Mutations in a minibinder against leucine--tRNA ligase

The target is leucine--tRNA ligase from Gammaproteobacteria, possibly a single domain of it: MKGQKRFLGRVWNLVYSYAQNPATTALDVNALDKDQKELRRDVHKTIAKVSDDIGRRQTFNTAIAAVMELMNKLTKAPLETEQDKAVMAEALSAVVRMLYPITPHICFELWQVLGNEQTIDFAPWVQADESAMVEDEKLVVVQVNGKVRGKITVSATATEDEVKAIAKADPKRC

The starting minibinder is: MTEEEFERLRRENPEFFDEAKRLLKNGKLMEATRMLAKYYPKYVDEITMYLNMDDAREEGYIP

Predicted complex (target, then binder):
């Protein structure tokens, strides 16, 4: 009848289940398939949202809502390949760190379950990877006077004018 | 503690939990958790989560 899990119980169970068969290889962003990239994008969008909610706005209700939405996606995510597992490792590490200010006792334990040698007190606040949050990313080579000056990541739907504006704003361009 | 058990406790002492929720709603996490720890030291995480979820539902951020 009541097969539903409470939110904290869902976090607890997913972390413990994952820890039984974790990734053995590092995340390789160049090897991700489309679904893995989409999940990773959701993770980093959540990190960015929660960082603003907790760090600037101090609105814990919206932060929790964002993590709950991410957990719904994580519980459905496939864990068949090593890269599936690598994305899940990044995601669960982020979830535990994002919840730590709100529910520190549970997160202190879950951090160790994920295999971290130091306690979560020494963990840096989780940082969103801006490049993970764009849909259909592409690298655009920036050339000046026929010489490669750098590479930028842009949306696949970016216009040539938008690409040029991003290239002009890139601090690597001298 | 289950959410059903929390709701029972809340109905039995609404003023206490409403004040904790008010503190959370105003960004006063440490003050709210100290208040909860005085009477429910084993369940601070759960109660904090349930109060924040109730606030999120009230504001329309979750179902």
């Amino acid at each position: 009848m009541k097969g539903q899990k409470r939110f904290l119980g869902r976090v607890w169970n997913l972390v413990y289940s994952y820890a039984q068969n974790p990734a053995t290889t590092a995340l390789d962003v160049n090897a991700l398939d489309k679904d893995q990239k989409e999940l990773r994008r959701d993770v980093h969008k959540t990190i960015a949202k929660v960082s603003d909610d907790i760090g600037r706005r101090q609105t814990f209700n919206t932060a929790i809502a964002a993590v709950m939405e991410l957990m719904n996606k994580l519980t459905k995510a496939p864990l068949e390949t090593e890269q599936d597992k690598a994305v899940m490792a990044e995601a669960l590490s982020a979830v535990v760190r994002m919840l730590y200010p709100i529910t520190p006792h549970i997160c202190f334990e879950l951090w160790q379950v994920l295999g971290n040698e130091q306690t979560i007190d020494f963990a840096p606040w989780v940082q969103a990877d801006e490049s993970a949050m764009v849909e259909d990313e592409k690298l655009v080579v920036v050339q000046v006077n026929g010489k490669v000056r750098g590479k930028i990541t842009v949306s696949a739907t970016a216009t040539e004018d938008e690409v040029k504006a991003i290239a002009k704003a890139d601090p690597k361009r001298c | 503690m289950t959410e059903e058990e929390f709701e029972r406790l809340r109905r039995e002492n609404p003023e206490f939990f409403d004040e904790a929720k008010r503190l959370l709603k105003n960004g006063k996490l440490m003050e709210a958790t100290r208040m909860l720890a005085k009477y429910y030291p084993k369940y601070v995480d759960e109660i904090t989560m349930y109060l924040n979820m109730d606030d999120a539902r009230e504001e329309g951020y979750i179902p």

All structures and changes in binding described here are computed predictions, not laboratory measurements.

(1) The first design carries p.Asp55Ala and scores below the starting design, which remains the running best. Asp55, on the binder's fourth helix, hydrogen-bonds to target Asn61 and rests against it. Alanine cannot make that side-chain bond, which may explain the drop, although the mutant complex is too uncertain to inspect.

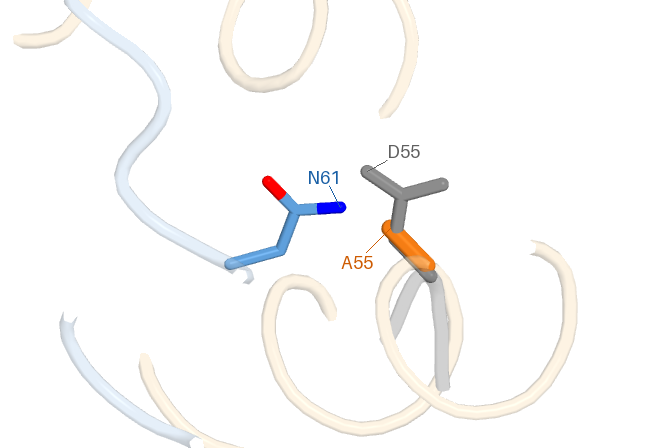
Binder p.Asp55Ala beside target Asn61, with the old side chain in gray, the new one in orange and the target residue in blue. These views use one predicted model apiece and draw its polar contacts as dashes; the description keeps to bonds found in a majority of the models.

(2) With p.Asp55Ile, predicted affinity decreases relative to the start. Isoleucine offers more packing surface than alanine but still has no polar group for target Asn61. No reliable binding mode emerges, so we can only infer that hydrophobic bulk is a poor substitute for the hydrogen bond.

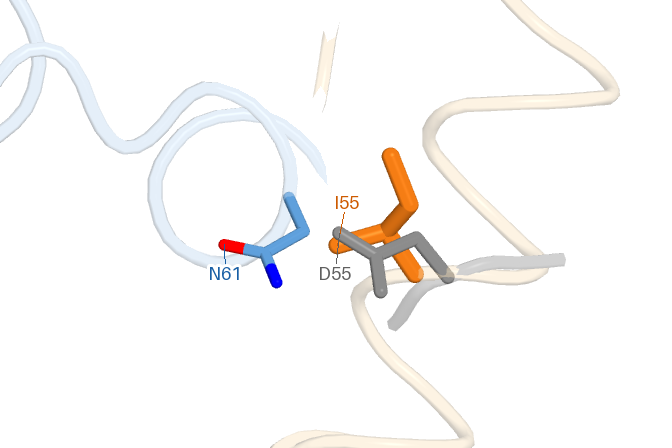
Binder p.Asp55Ile laid onto the earlier pose, next to target Asn61.

(3) The p.Asn52Asp design scores below the running best. Binder Asn52, also on helix 4, lies against target Ile64. Aspartate has nearly the same shape but would bring a charge up to that hydrocarbon side chain, probably at a cost in desolvation. The mutant's own placement is uncertain.

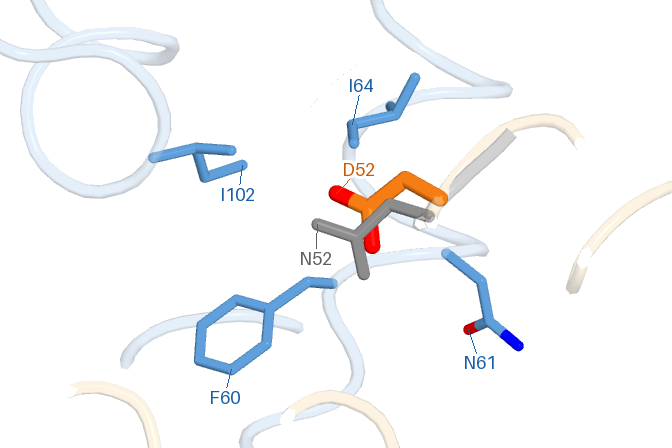
Binder p.Asn52Asp on the earlier pose, with target Phe60, Asn61, Ile64 and Ile102.

(4) Combining p.Gly27Tyr with p.Asp55Tyr decreases predicted affinity. Gly27, in a binder loop, only grazes target Gln58 and Phe60. A tyrosine there might strain the loop, while the other tyrosine removes the carboxylate that bonds to target Asn61. There is no dependable model of this complex, and either mutation could be responsible.

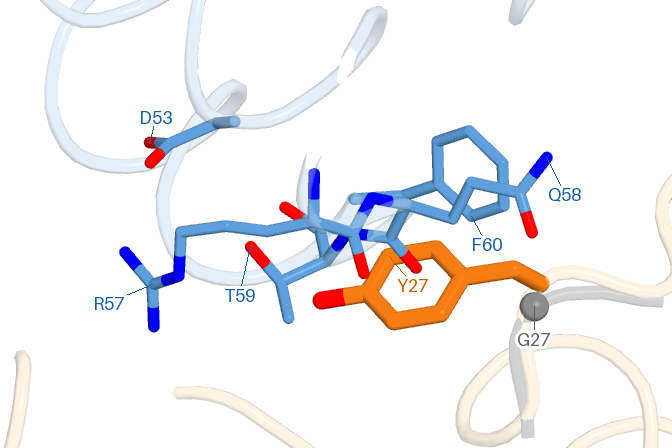
Binder p.Gly27Tyr overlaid on the earlier pose, near target Arg57, Gln58, Thr59 and Phe60.

(5) A design with p.Thr48Val and p.Met49Phe scores below the start. On binder helix 4, Thr48 meets target Ile102, and Met49 fits among target Phe7, Leu8, Ile64 and Thr103. Valine removes a hydroxyl, and phenylalanine replaces a flexible chain with a rigid ring. The new contacts cannot be trusted, so the cause stays open.

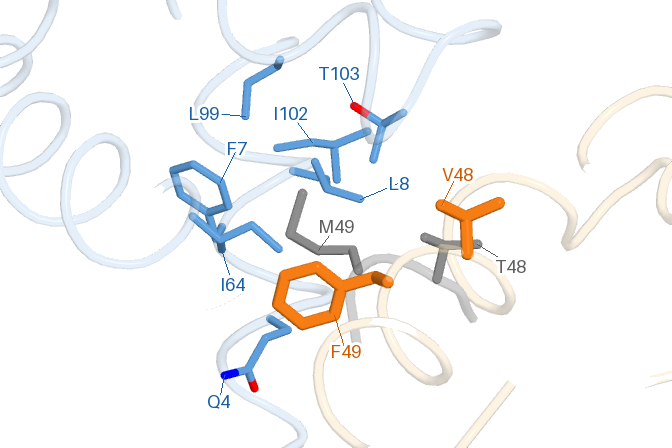
Binder p.Thr48Val and p.Met49Phe among target residues including Phe7, Leu8, Ile64, Ile102 and Thr103.

(6) With p.Glu46Asp, predicted affinity increases greatly, and this design becomes the running best. Glu46, on binder helix 4, only brushes target Leu8, whereas Asp46 forms a salt bridge with target Arg6. The charge is unchanged, so the likely gain is geometric: a side chain shorter by one methylene seems to present its carboxylate better to the arginine.

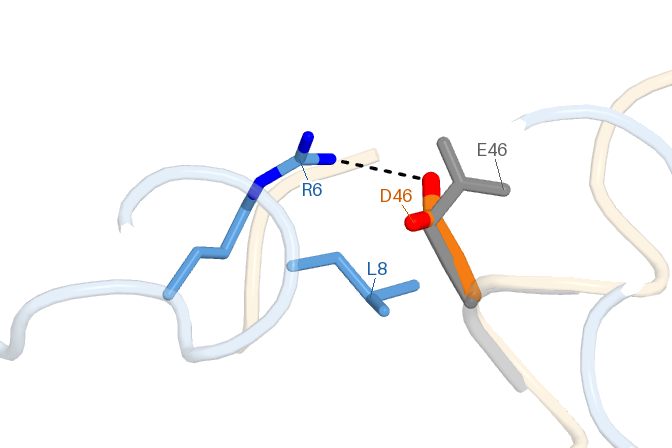
Binder p.Glu46Asp with target Arg6 and Leu8.

(7) Adding p.Val44Glu to the Asp46 design puts it far below the running best. Val44, on binder helix 4, has no consistent contact with the target, and the glutamate variant cannot be placed with confidence. The contacts do not explain this loss.

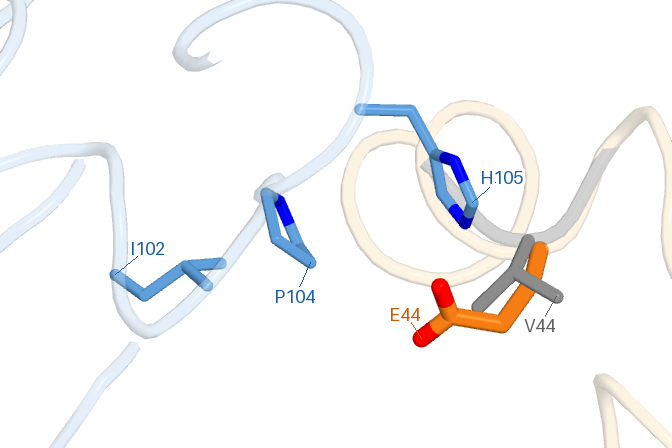
Binder p.Val44Glu laid onto the earlier pose, near target Ile102, Pro104 and His105.

(8) Pairing p.Met49Phe with p.Asn52Ala sharply decreases predicted affinity. Binder Phe49 keeps methionine's target neighbours, Phe7, Leu8, Ile64 and Thr103, and binder Ala52 still touches target Ile64. The ring may fit less comfortably, or alanine may fill too little space, but the unchanged partners give no way to decide.

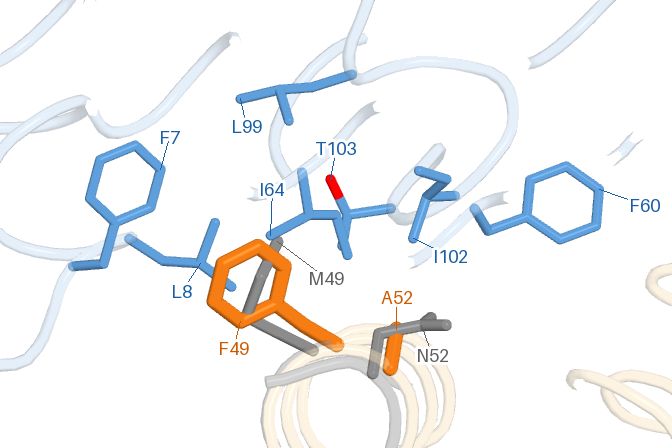
Binder p.Met49Phe and p.Asn52Ala with target residues including Phe7, Leu8, Phe60, Ile64 and Thr103.

(9) The design combining p.Val44Glu and p.Asn52Leu scores far above the running best and replaces it, carrying Glu44, Asp46 and Leu52 forward. Binder Glu44 now lies against target His105 and hydrogen-bonds to it. Binder Leu52 keeps the contact with target Ile64 and adds target Phe60, a natural match for a nonpolar side chain. Only Leu52 distinguishes this from design 7, so it makes the difference when Glu44 is present, perhaps by seating the helix so that the glutamate can engage. Its effect without Glu44 is untested.

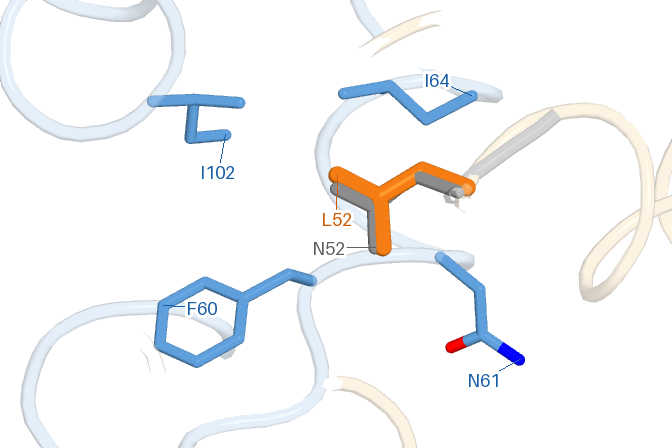
Binder p.Asn52Leu with target Phe60, Asn61, Ile64 and Ile102.

(10) On this new background, p.Thr48Val decreases predicted affinity. Threonine and valine are similar in shape, and both make only glancing contact with target Ile102. However, binder Glu44, one helical turn away, loses its hydrogen bond to target His105, so the threonine hydroxyl may help indirectly.

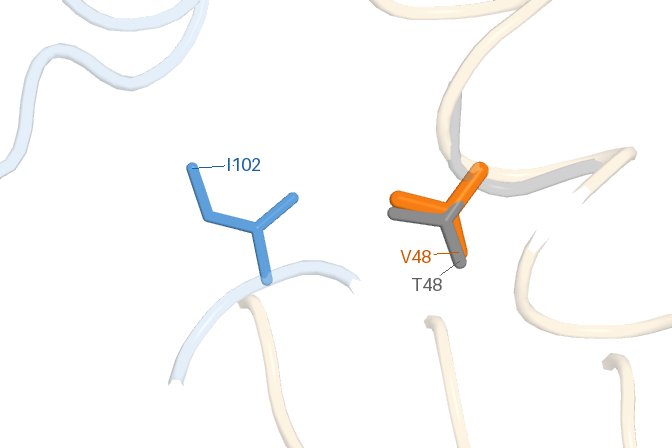
Binder p.Thr48Val beside target Ile102.

(11) The p.Asp45Asn design falls far below the running best. Asp45, on binder helix 4, sits against target Thr103 and His105 and hydrogen-bonds to the backbone of target His105 and Ile106. Asparagine keeps all of this, but neighbouring binder Glu44 loses its hold on His105. These target residues lie at the start of a helix, where exposed backbone NH groups favor an anion, so the missing charge is a plausible cause.

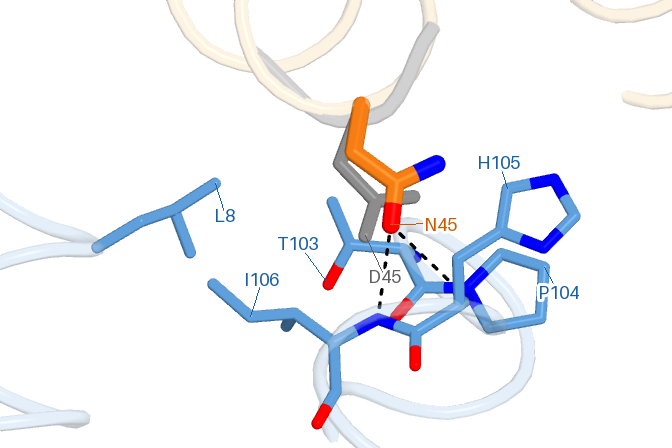
Binder p.Asp45Asn with target Leu8, Thr103, Pro104, His105 and Ile106.

(12) With p.Leu29Thr and p.Tyr61Phe together, predicted affinity decreases steeply. Leu29, on binder helix 3, spans target Phe60, Pro101 and Ile102, while the smaller threonine reaches only Phe60. In the binder's terminal loop, Phe61 keeps tyrosine's contacts with target Asn61 and Thr62. Elsewhere, binder Thr48 settles against target Ile102, and binder Glu44 stops packing against target His105. Reduced hydrophobic coverage could explain the result, but neither mutation is tested alone.

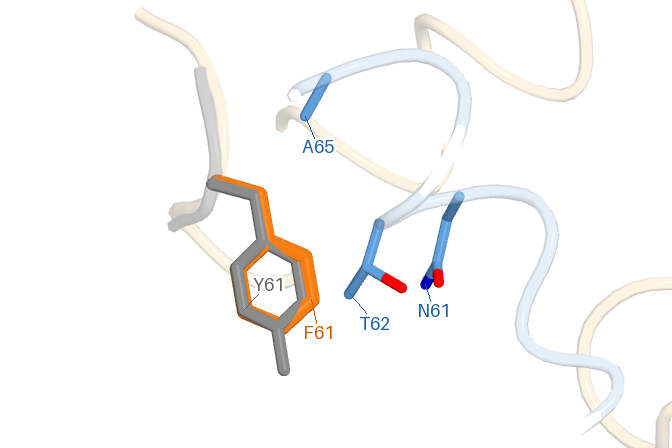
Binder p.Tyr61Phe with target Asn61, Thr62 and Ala65.

(13) The mutation p.Asp55Glu scores below the running best. Glutamate keeps the charge and still touches target Asn61, but the hydrogen bond disappears, as does binder Tyr61's contact with that residue. Together with the alanine and isoleucine results, this suggests that the position needs a hydrogen-bonding group at aspartate's reach.

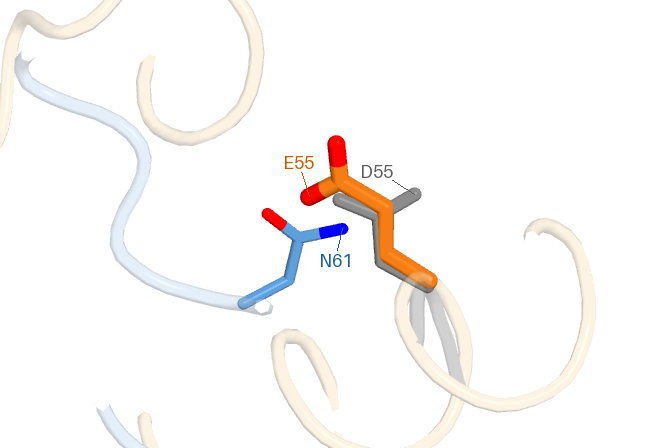
Binder p.Asp55Glu beside target Asn61.

(14) Introducing p.Asp45Asn with p.Leu52Met gives a large decrease in predicted affinity. The pair removes the charge facing the backbone of target His105 and Ile106 and changes the side chain covering target Phe60 and Ile64. No trustworthy arrangement is predicted. Since Asn45 alone is already very costly, this says little about methionine.

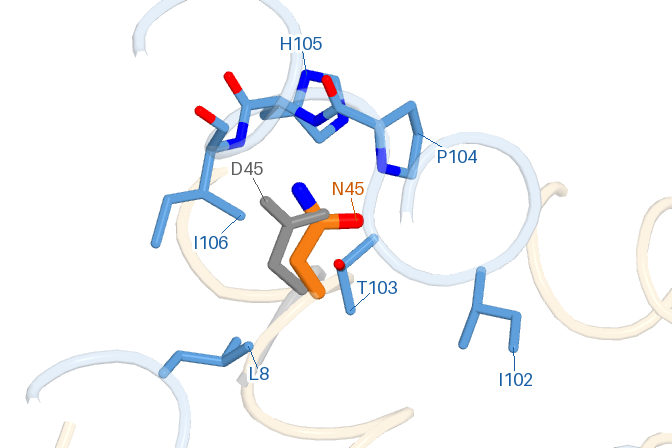
Binder p.Asp45Asn overlaid on the earlier pose, with target Leu8 and Ile102 through Ile106.

(15) The p.Leu24Met design scores about level with the running best and is not carried forward. On binder helix 2, either side chain just skims target Phe60. Binder Thr48 gains contact with target Ile102, and binder Met49 trades target Thr103 for target Met68. Position 24 appears peripheral enough to accept a similar hydrophobic residue.

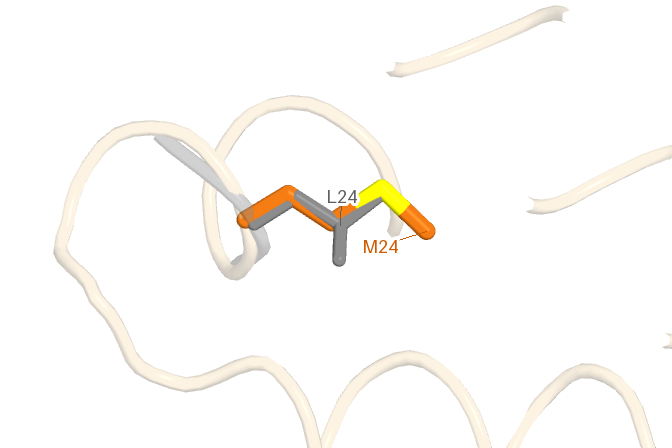
Binder p.Leu24Met, with no target residue close enough to be drawn.

(16) When p.Asp45Glu is combined with p.Thr48Arg, the design scores far below the running best. Binder Glu45 hydrogen-bonds to the backbone and side chain of target His105 but misses the backbone of target Ile106. Binder Arg48 lies along target Ile102 and bonds to its backbone. The binder shifts, gaining contacts with target Met1 and Gln4, while its Leu29 leaves target Ile102 and its Glu44 leaves target His105. The new contacts apparently fail to compensate, though the two mutations' effects cannot be separated.

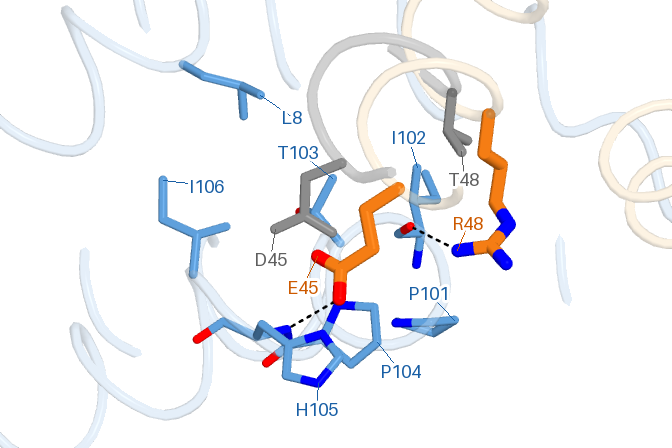
Binder p.Asp45Glu and p.Thr48Arg with target Leu8 and Pro101 through Ile106.

(17) With p.Met1Asp and p.Asp45Leu, predicted affinity decreases greatly. The binder's N-terminal Met1 grazes target Arg6, whereas Asp1 finds no steady partner. Binder Leu45 touches only target Pro104, giving up the backbone hydrogen bonds. The binder moves, bringing its Tyr50 against target Gln4 but separating its Glu44 from target His105 and breaking its Asp46 salt bridge to target Arg6. Loss of this polar network is a likely cause, though neither mutation is isolated.

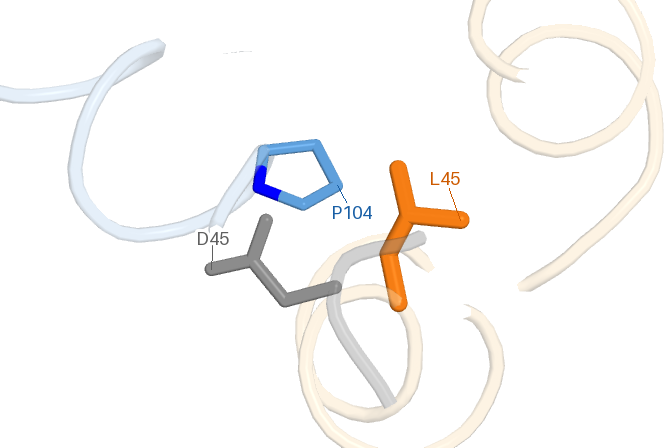
Binder p.Asp45Leu beside target Pro104, with the old binder laid onto the new pose.

(18) The p.Glu44Asp design scores far below the running best. Binder Glu44 reaches target His105 for both packing and a hydrogen bond, and aspartate may be too short to do the same. That is an inference, since the mutant's position on the target is unresolved.

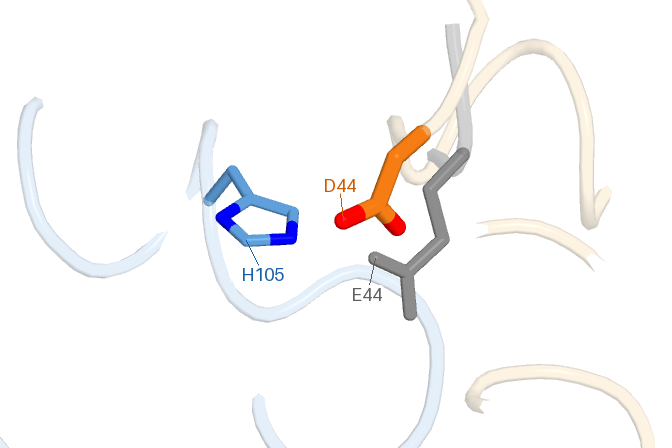
Binder p.Glu44Asp laid onto the earlier pose, beside target His105.

The best design overall is design 9, carrying p.Val44Glu, p.Glu46Asp and p.Asn52Leu. It scores far above the start and has a confidently predicted interface. Its sequence is: MTEEEFERLRRENPEFFDEAKRLLKNGKLMEATRMLAKYYPKYEDDITMYLLMDDAREEGYIP

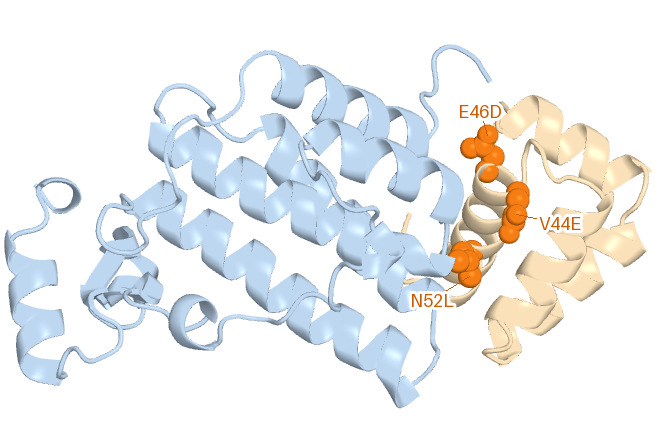
The whole final complex, with the target in pale blue, the binder in pale orange and the side chains that differ from the start as orange spheres.

Against this target, the predictions favor a hydrophobic centre, supplied mostly by binder helix 4. Binder Met49 sits among target Phe7, Leu8, Ile64 and Thr103, binder Leu52 covers target Phe60 and Ile64, and binder Leu29 reaches from helix 3 to target Phe60, Pro101 and Ile102. The binder's Met53, Ala56, Tyr61 and Ile62 extend the packing over target Asn61, Thr62, Ala65 and Met68, though their individual contributions are untested.

Around that centre, the predictions favor acidic side chains of particular lengths. The binder does best with Asp45 at the backbone of target His105 and Ile106, Asp46 at target Arg6 and Asp55 at target Asn61. Binder Glu44 engages target His105, but is favored only in the company of Leu52. Predicted affinity suffers when aspartate and glutamate are interchanged at these positions, so charge alone seems insufficient. Other changes to avoid in the binder are neutralizing Asp45, making position 55 nonpolar, putting aspartate at 52 and replacing Thr48 with valine. Phenylalanine at 49 and threonine at 29 also merit caution, although they appear only in paired mutations.